User: A tryptophan on a strand of this calcineurin-like phosphoesterase domain-containing protein lies at the centre of the site my nanobody faces. How do substitutions in the nanobody affect that interface?

Target: MSLLLHVSDTHFGTEQPEVVEAVVALAQQRRPDVLVLSGDLTQRARRRQFAAALRFCERLAVPRWLVLPGNHDIPLFDVFTRAFAPYRGFVRRFGADFAPELDLDDVLVIGVNTTRRYRHKHGEVSAAQVAAVAARLRAARPEQVRIVVTHQPVDLPPERDPKNLLRGRERAVPAWVEAGADLVLGGHIHWPFVRPLSASFPQLRRSAWAVSAGTAVSSRVRMQVGNSLNLITTHGDGRVVVERFDFRAGAGFGVVDRHDLQTAG

Starting nanobody: QVQLQESGGGLVQAGGSLRLSCAASGSISDLFRMGWYRQAPGKQREFVAISARAGARDAGSVKGRFTISRDNAKNTVYLQMNSLEPEDTAVYYCNVQVGQKYYWGQGTQVTVSA

Folding the sequences together gives this model.
Amino acid sequence: MSLLLHVSDTHFGTEQPEVVEAVVALAQQRRPDVLVLSGDLTQRARRRQFAAALRFCERLAVPRWLVLPGNHDIPLFDVFTRAFAPYRGFVRRFGADFAPELDLDDVLVIGVNTTRRYRHKHGEVSAAQVAAVAARLRAARPEQVRIVVTHQPVDLPPERDPKNLLRGRERAVPAWVEAGADLVLGGHIHWPFVRPLSASFPQLRRSAWAVSAGTAVSSRVRMQVGNSLNLITTHGDGRVVVERFDFRAGAGFGVVDRHDLQTAG
Amino acid sequence: QVQLQESGGGLVQAGGSLRLSCAASGSISDLFRMGWYRQAPGKQREFVAISARAGARDAGSVKGRFTISRDNAKNTVYLQMNSLEPEDTAVYYCNVQVGQKYYWGQGTQVTVSA
């Protein structure tokens, strides 16, 4: 059994200190095994903002973490850095592994960098990345829940703007789910949801879900959704529980939604 | 390439103490966290404790008996194990995080006799 803390879109530079402290308190109480930070660590890809994001990850004291860049983690206005060293700020704090993975007894987590230096906000996944992730998924052990992490989401609720979808998802989702993926985690749109991938991909032969985290600590929230994160519990029998936690001032993070999922195995 | 040198294991009677150490060297400029896991015979490897630059955590099963500390100048982590019980018998593995990669020591045996 593993407990994953799924945090996204922290946008350090715009963080709210009370909310940061509430995430630290939640991690102390719940003792997650894995931190997944699904991109947009910083507001402007500045040096002090990456340093603050790293301190945040260290304060959570989670044994393992998987961290991806988002579109805000590439400098927008520094054209020289964007052209020649787009990930320099990220690399200095989190290293140069853009396809990180965590291979635990009951869970496999595979990260995919979906950002590009030539895109300001949209993401994409290449055919090579799709194939590499699929190959890794096929090598997973049968007892593992299999999780792919992107920044830009592979699916959206019907009311959300389809321009925010990951480019290349039409190749990626079938290839990954048929190779054994159970969940695809993302962020980017600041809107938490859990959605079966069969709703958008009815030809799939296995159950799988898109899971989005909201804005964990930043003031950059949607009008109808405050600060939010997910706790994901994986079991050795293929059960997965996704709990959405929302922040309320004075009370901290509390559960507001729960999804009991059964993976195909 | 990261090298880990573990020491401090051995045989001890119940109620006794041991101190484990692990020194990291090599390509470690991004050394974020150092910690300990253990694996008893026939069991899965389990988390014991970690020390980061800005926080620390131990497993509930060892709370109050084991203390983790680190010497950042020497890139060395220590695990002080007090009030040892036969159930603490295991191979103890140093684990370090450099960037987003995780490196394991070869393990050191701790045996607690009744």
């Amino acid at each position: 059994m593993s407990l994953l803390l799924h945090v996204s879109d922290t946008h350090f530079g715009t963080e709210q200190p009370e909310v940061v402290e509430a995430v630290v308190a939640l991690a102390q109480q719940r003792r997650p095994d894995v931190l997944v930070l699904s991109g947009d660590l910083t507001q402007r890809a500045r040096r002090r903002q990456f340093a603050a994001a790293l301190r945040f990850c260290e304060r959570l004291a989670v044994p393992r973490w998987l961290v991806l860049p988002g579109n805000h983690d590439i400098p927008l206005f520094d054209v020289f850095t964007r052209a020649f060293a787009p990930y320099r700020g990220f690399v200095r704090r989190f290293g140069a592994d853009f396809a990180p993975e965590l291979d635990l007894d009951d869970v496999l987590v595979i990260g995919v960098n979906t950002t590009r230096r030539y895109r300001h906000k949209h993401g994409e996944v290449s055919a090579a990345q799709v194939a590499a992730v699929a190959a890794r998924l096929r090598a997973a052990r049968p007892e593992q829940v299999r999780i792919v992490v992107t920044h830009q989401p592979v699916d959206l609720p019907p009311e959300r703007d389809p321009k925010n979808l990951l480019r290349g998802r039409e190749r990626a989702v079938p290839a990954w789910v048929e190779a054994g993926a159970d969940l695809v985690l993302g962020g980017h749109i600041h809107w938490p949801f859990v959605r079966p991938l069969s709703a958008s991909f009815p030809q799939l032969r296995r159950s799988a879900w898109a899971v989005s985290a909201g804005t964990a600590v930043s003031s950059r929230v949607r009008m109808q959704v405050g600060n939010s994160l997910n706790l994901i519990t994986t079991h050795g029998d293929g059960r997965v529980v996704v709990e959405r936690f929302d922040f309320r001032a004075g009370a901290g993070f509390g559960v507001v939604d729960r999804h009991d999922l059964q993976t195909a195995g | 390439q990261v090298q880990l040198q573990e020491s401090g294991g051995g045989l001890v009677q119940a109620g006794g103490s041991l101190r484990l150490s692990c020194a990291a060297s090599g390509s470690i400029s991004d050394l974020f966290r150092m910690g300990w896991y253990r694996q008893a015979p026939g069991k899965q490897r389990e988390f014991v404790a970690i020390s980061a630059r800005a926080g620390a955590r131990d497993a509930g099963s060892v709370k109050g008996r084991f203390t983790i500390s680190r010497d950042n100048a020497k890139n060395t982590v220590y695990l002080q194990m007090n009030s040892l019980e036969p159930e603490d018998t295991a191979v103890y593995y140093c684990n370090v995080q450099v960037g987003q990669k995780y490196y394991w020591g070869q393990g050191t045996q701790v045996t607690v006799s009744a």

Reply: All structures and binding effects here are computed, not measured. Numbering runs sequentially along each chain, without an antibody scheme.

The tryptophan is target W65, flanked by P63, R64 and V67. The nanobody's CDR3 lies along this stretch, CDR1 reaches W65 and the helix bearing R93 and F94, and CDR2 faces target E58 and R31. Each candidate is compared with the baseline, the best design so far.

User: What does G55R do in CDR2?

Reply: Computed binding goes down. G55 only grazes target E58 and A61. Arginine might seem a natural partner for the glutamate, but the candidate has no reliable pose, so the cause is uncertain. The loop may need glycine's flexibility or small size. The starting design remains the baseline.

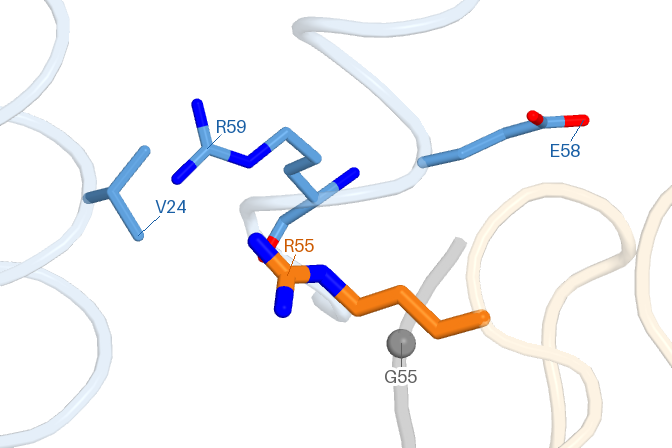
G55R laid onto the earlier pose near target E58 and R59, with the old side chain gray, the new one orange and target residues blue. Each close-up shows one of several predicted models, with close polar atoms joined by dashes; the text counts only contacts that most of the models share.

User: And Y102I in CDR3?

Reply: Predicted affinity rises sharply. The tyrosine rests against target R64 and L102 and hydrogen-bonds to the W65 backbone; isoleucine keeps only the R64 contact. Meanwhile CDR1 rearranges: binder L31 meets target L54 and R93, while binder F32 leaves R93 and F94, and binder R33 leaves P63.

The local contacts alone don't explain the gain. Perhaps the compact, branched side chain lets the loops settle better. This candidate becomes the baseline.

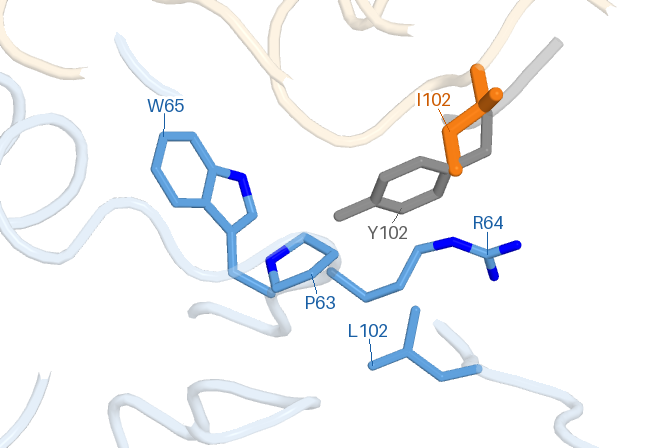
Y102I beside target R64, W65 and L102.

User: With I102 in place, what about A52F?

Reply: It is predicted to bind much more weakly. In CDR2, A52 sits against target E58, and with phenylalanine no dependable pose emerges. A space that suits a methyl group may be too tight for a ring. Alanine stays.

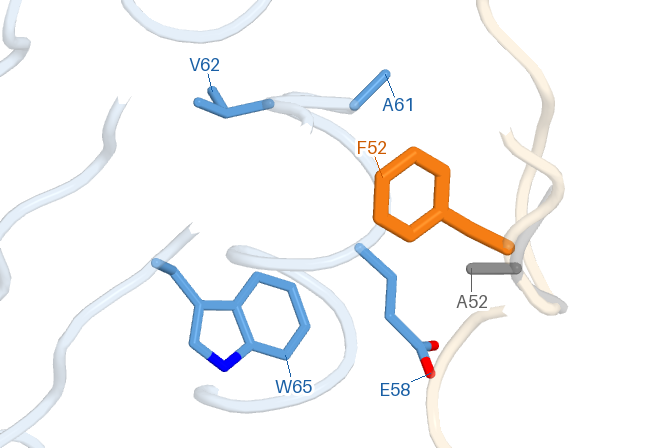
A52F near target E58, A61 and V62.

User: How does R57M fare, also in CDR2?

Reply: Predicted binding is greatly reduced. Binder R57 lies close to the like charge of target R31, yet it also packs against R31 and P63 and hydrogen-bonds to the P32 backbone. Methionine removes the repulsion but cannot donate a side-chain hydrogen bond. Its pose is uncertain, so I can only infer that arginine's bonding outweighs the charge penalty. R57 is retained.

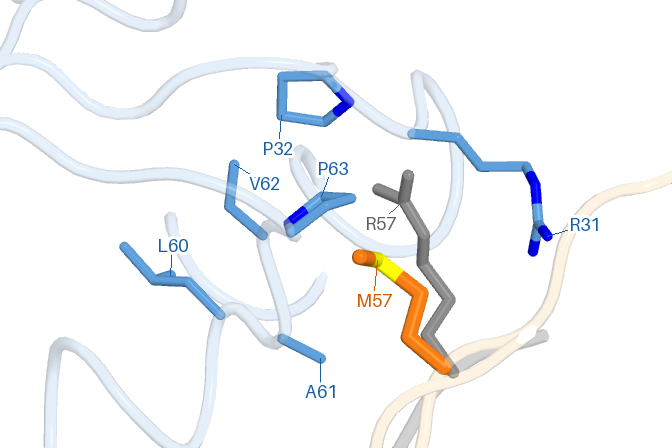
R57M laid onto the earlier pose near target R31, P32 and P63.

User: What happens with Q100F in CDR3?

Reply: Computed binding drops steeply. Binder Q100 hydrogen-bonds to the backbone of target V67, touches V67 and P100, and makes a main-chain hydrogen bond with F94. The phenylalanine candidate cannot be placed with confidence. Despite the hydrophobic neighbours, this spot probably needs an amide to satisfy exposed backbone. The baseline stands.

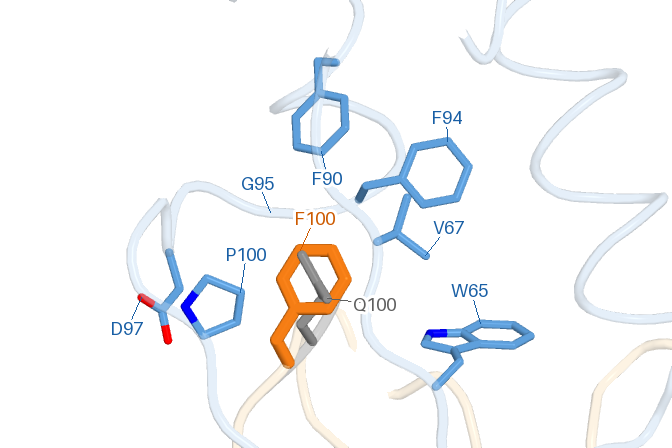
Q100F among target V67, F94 and P100.

User: Suppose I combine A52I+A56P+R57Y+Q97L?

Reply: That is far inferior by the score, and the baseline holds. Before the changes, A52 touches target E58, A56 brushes A61, and R57 and CDR3's Q97 hydrogen-bond to the backbone at P32 and P63. Afterwards there is no trustworthy pose. Added bulk, a stiffer loop and lost polar groups could all contribute, and their effects can't be separated.

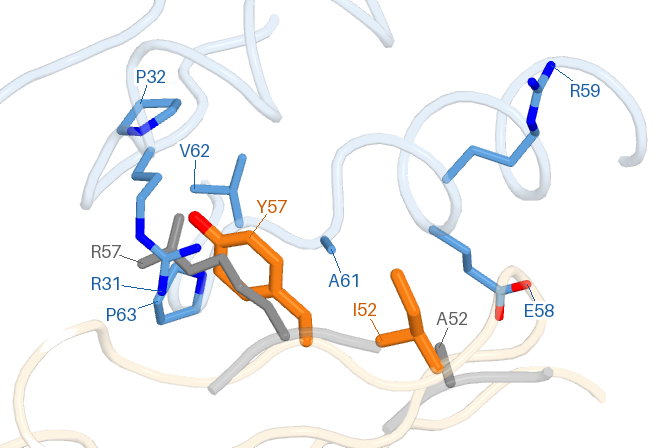
R57Y and A52I laid onto the earlier pose near target R31, P32, E58 and P63.

User: What about A59W, at the end of CDR2?

Reply: Predicted affinity falls a long way. Binder A59 makes only glancing contact with target R31. Tryptophan could in principle stack against an arginine, but no convincing pose results. Light contact evidently need not mean spare room, though crowding is only a guess. A59 stays.

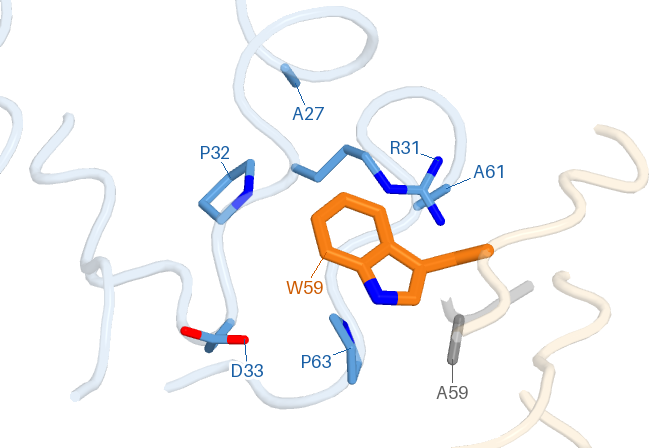
A59W laid onto the earlier pose near target A27, R31 and P32.

User: And Q97R on its own?

Reply: The nanobody is predicted to bind far more weakly. Binder Q97 hydrogen-bonds to the backbone of target P63. Arginine can donate hydrogen bonds too, but it is longer and charged, and the pose becomes unreliable. With the leucine-containing candidate, this suggests that a neutral amide fits best here. Glutamine is kept.

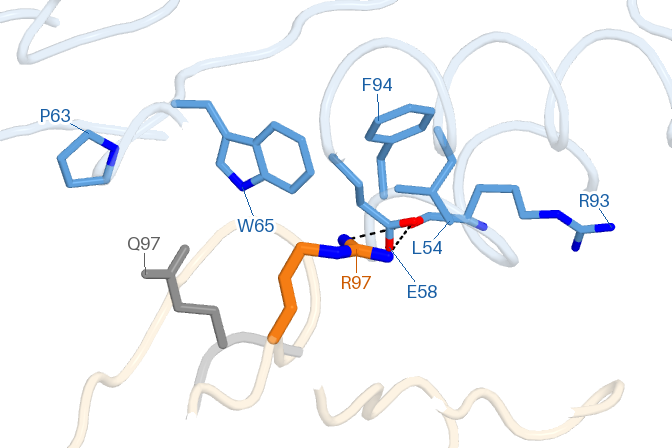
Q97R near target E58, P63 and W65.

User: What does R33G do in CDR1?

Reply: Computed binding goes down heavily. Binder R33 lies against target W65 and hydrogen-bonds to the backbone of V62 and P63; glycine makes no lasting contact. Binder F32 moves onto W65 and CDR2 picks up contacts, but binder L31 loses target L54 and R93. Apparently these shifts cannot replace a side chain that both covers the tryptophan and binds backbone. R33 remains.

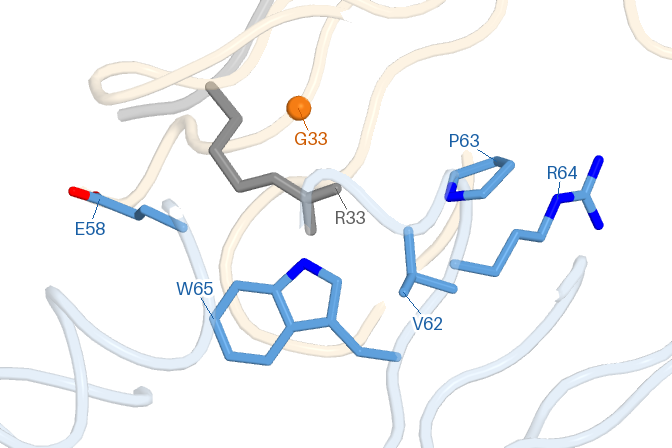
R33G beside target V62, P63 and W65.

User: How about G99W in CDR3?

Reply: Predicted binding is much reduced. G99 skims target W65, F94 and G95, whereas tryptophan packs against the whole stretch from R92 to G95. Despite other new contacts, binder L31 loses target L54 and R93, and binder Q100 loses target P100. The ring seems to gain its surface by displacing its neighbours, so the baseline keeps glycine.

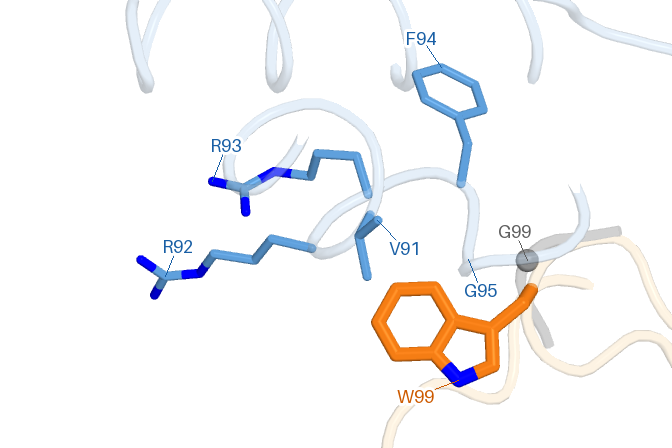
G99W against target R92, R93, F94 and G95.

User: What comes of R53Y+A54G+R57G+D58Y, all in CDR2?

Reply: Predicted affinity falls sharply, leaving the baseline as it is. Binder R53 lightly touches target E58, and A54 packs against it. R57 bonds to the target backbone, while binder D58 holds target R31 through a salt bridge and a backbone hydrogen bond. The candidate has no credible pose. Removing both charged side chains near R31 is a plausible cause, but no single substitution can be blamed.

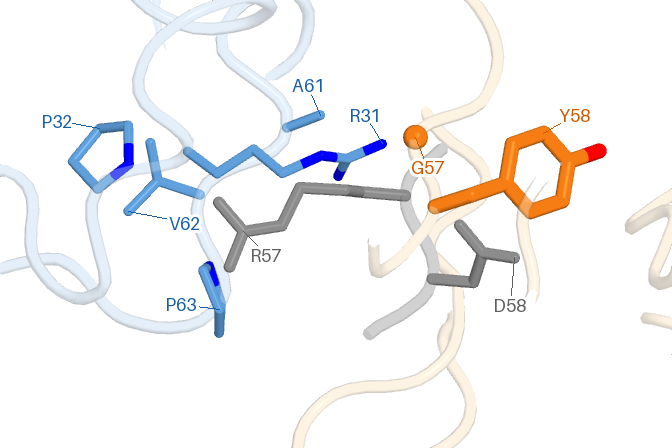
R57G and D58Y near target R31, P32 and P63.

User: And D30E+L31G+Q100N+K101R, across CDR1 and CDR3?

Reply: Computed binding goes up substantially, and this becomes the baseline. Binder D30 has no stable contact, but the longer E30 forms salt bridges with target R92 and R93, packs against R92 and bonds to it backbone to backbone. G31 trades leucine's packing on target L54 and R93 for a main-chain hydrogen bond with R93.

In CDR3, N100 keeps the V67 hydrogen bond and P100 contact, gives up the F94 bond and V67 packing, and adds a bond to the target D97 backbone. K101 has no steady partner, whereas R101 forms a salt bridge with that aspartate. Binder G99 also gains a backbone hydrogen bond to W65, and R57 shifts from P63 towards L60 and A61. Matched charges and closer backbone pairing probably help, though the credit belongs to the group.

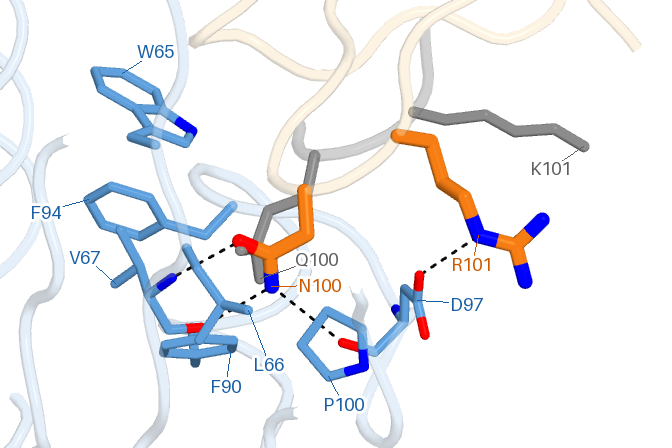
Q100N and K101R near target V67, D97 and P100.

User: From there, what about S29P+R33G+N100Q+I102Y?

Reply: It is markedly inferior by the score, so none of it carries forward. S29 brushes the target around R92, while P29 has no steady contact. G33 again loses target V62 and W65. Q100 packs against target L66, V67 and P100 but lacks the D97 bond, and Y102 regains its hydrogen bond to W65.

Binder E30 and G31 also lose their main-chain bonds to R92 and R93, so CDR1 appears to loosen. Glycine at 33 and tyrosine at 102 each fare worse in single comparisons, but their shares here are unknown.

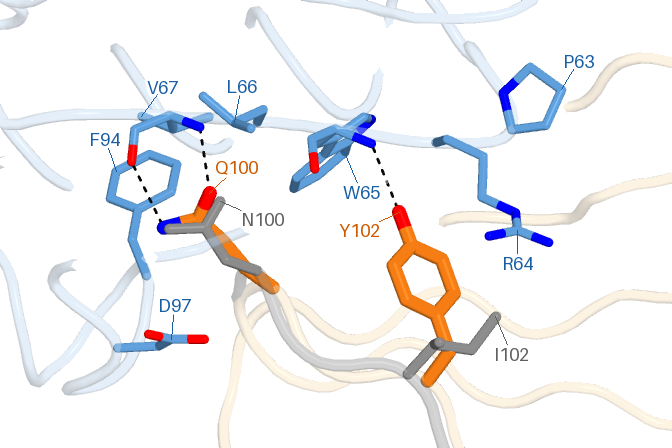
N100Q and I102Y near target R64, W65, V67 and D97.

User: What about G31R+F32L+R33K+N100R?

Reply: Predicted binding is greatly reduced, and the baseline is unchanged. In that baseline, G31 pairs with the backbone of target R93, F32 just reaches E58, R33 engages V62 and W65, and N100 bonds to V67 and D97. The candidate yields no reliable pose. Arginine at 31 may be repelled by target R92 and R93, and lysine and arginine may be poor stand-ins at 33 and 100, but none is tested alone.

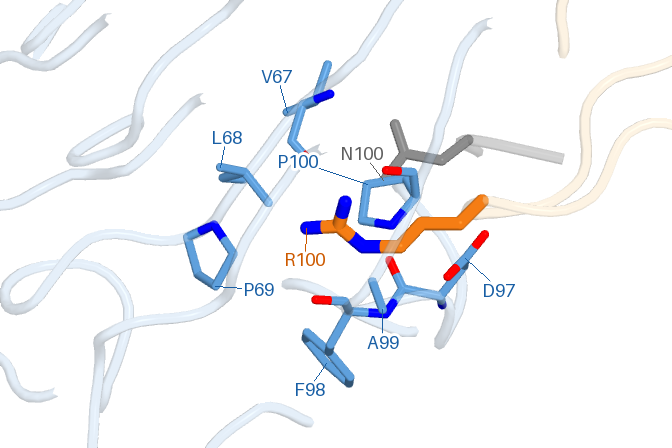
N100R laid onto the earlier pose near target V67, D97 and P100.

User: Which design is best overall, and what does this target want?

Reply: The best carries D30E+L31G+Q100N+K101R+Y102I. It is predicted to bind far more tightly than the start, with a confidently modelled interface.

Final nanobody: QVQLQESGGGLVQAGGSLRLSCAASGSISEGFRMGWYRQAPGKQREFVAISARAGARDAGSVKGRFTISRDNAKNTVYLQMNSLEPEDTAVYYCNVQVGNRIYWGQGTQVTVSA

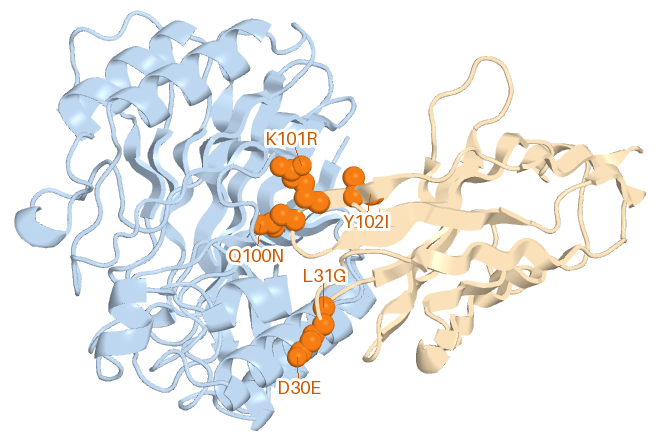
The final complex, with the target pale blue, the binder pale orange and side chains that differ from the start as orange spheres.

The predictions favor polar groups that reach the target's exposed backbone: binder R33 at V62, where it also covers W65; R57 around P32 and A61; Q97 at P63; and N100 at V67 and D97. They also favor, as a set with N100, glutamate at 30 facing target R92 and R93, glycine at 31, and arginine at 101 facing target D97. Isoleucine is preferred to tyrosine at 102, against target R64, and binder F47 and I50 supply hydrophobic packing on target P63.

Keep binder positions 52, 55, 59 and 99 small. Avoid trading the backbone-binding side chains for hydrophobic ones, or adding large rings simply to touch more of the target.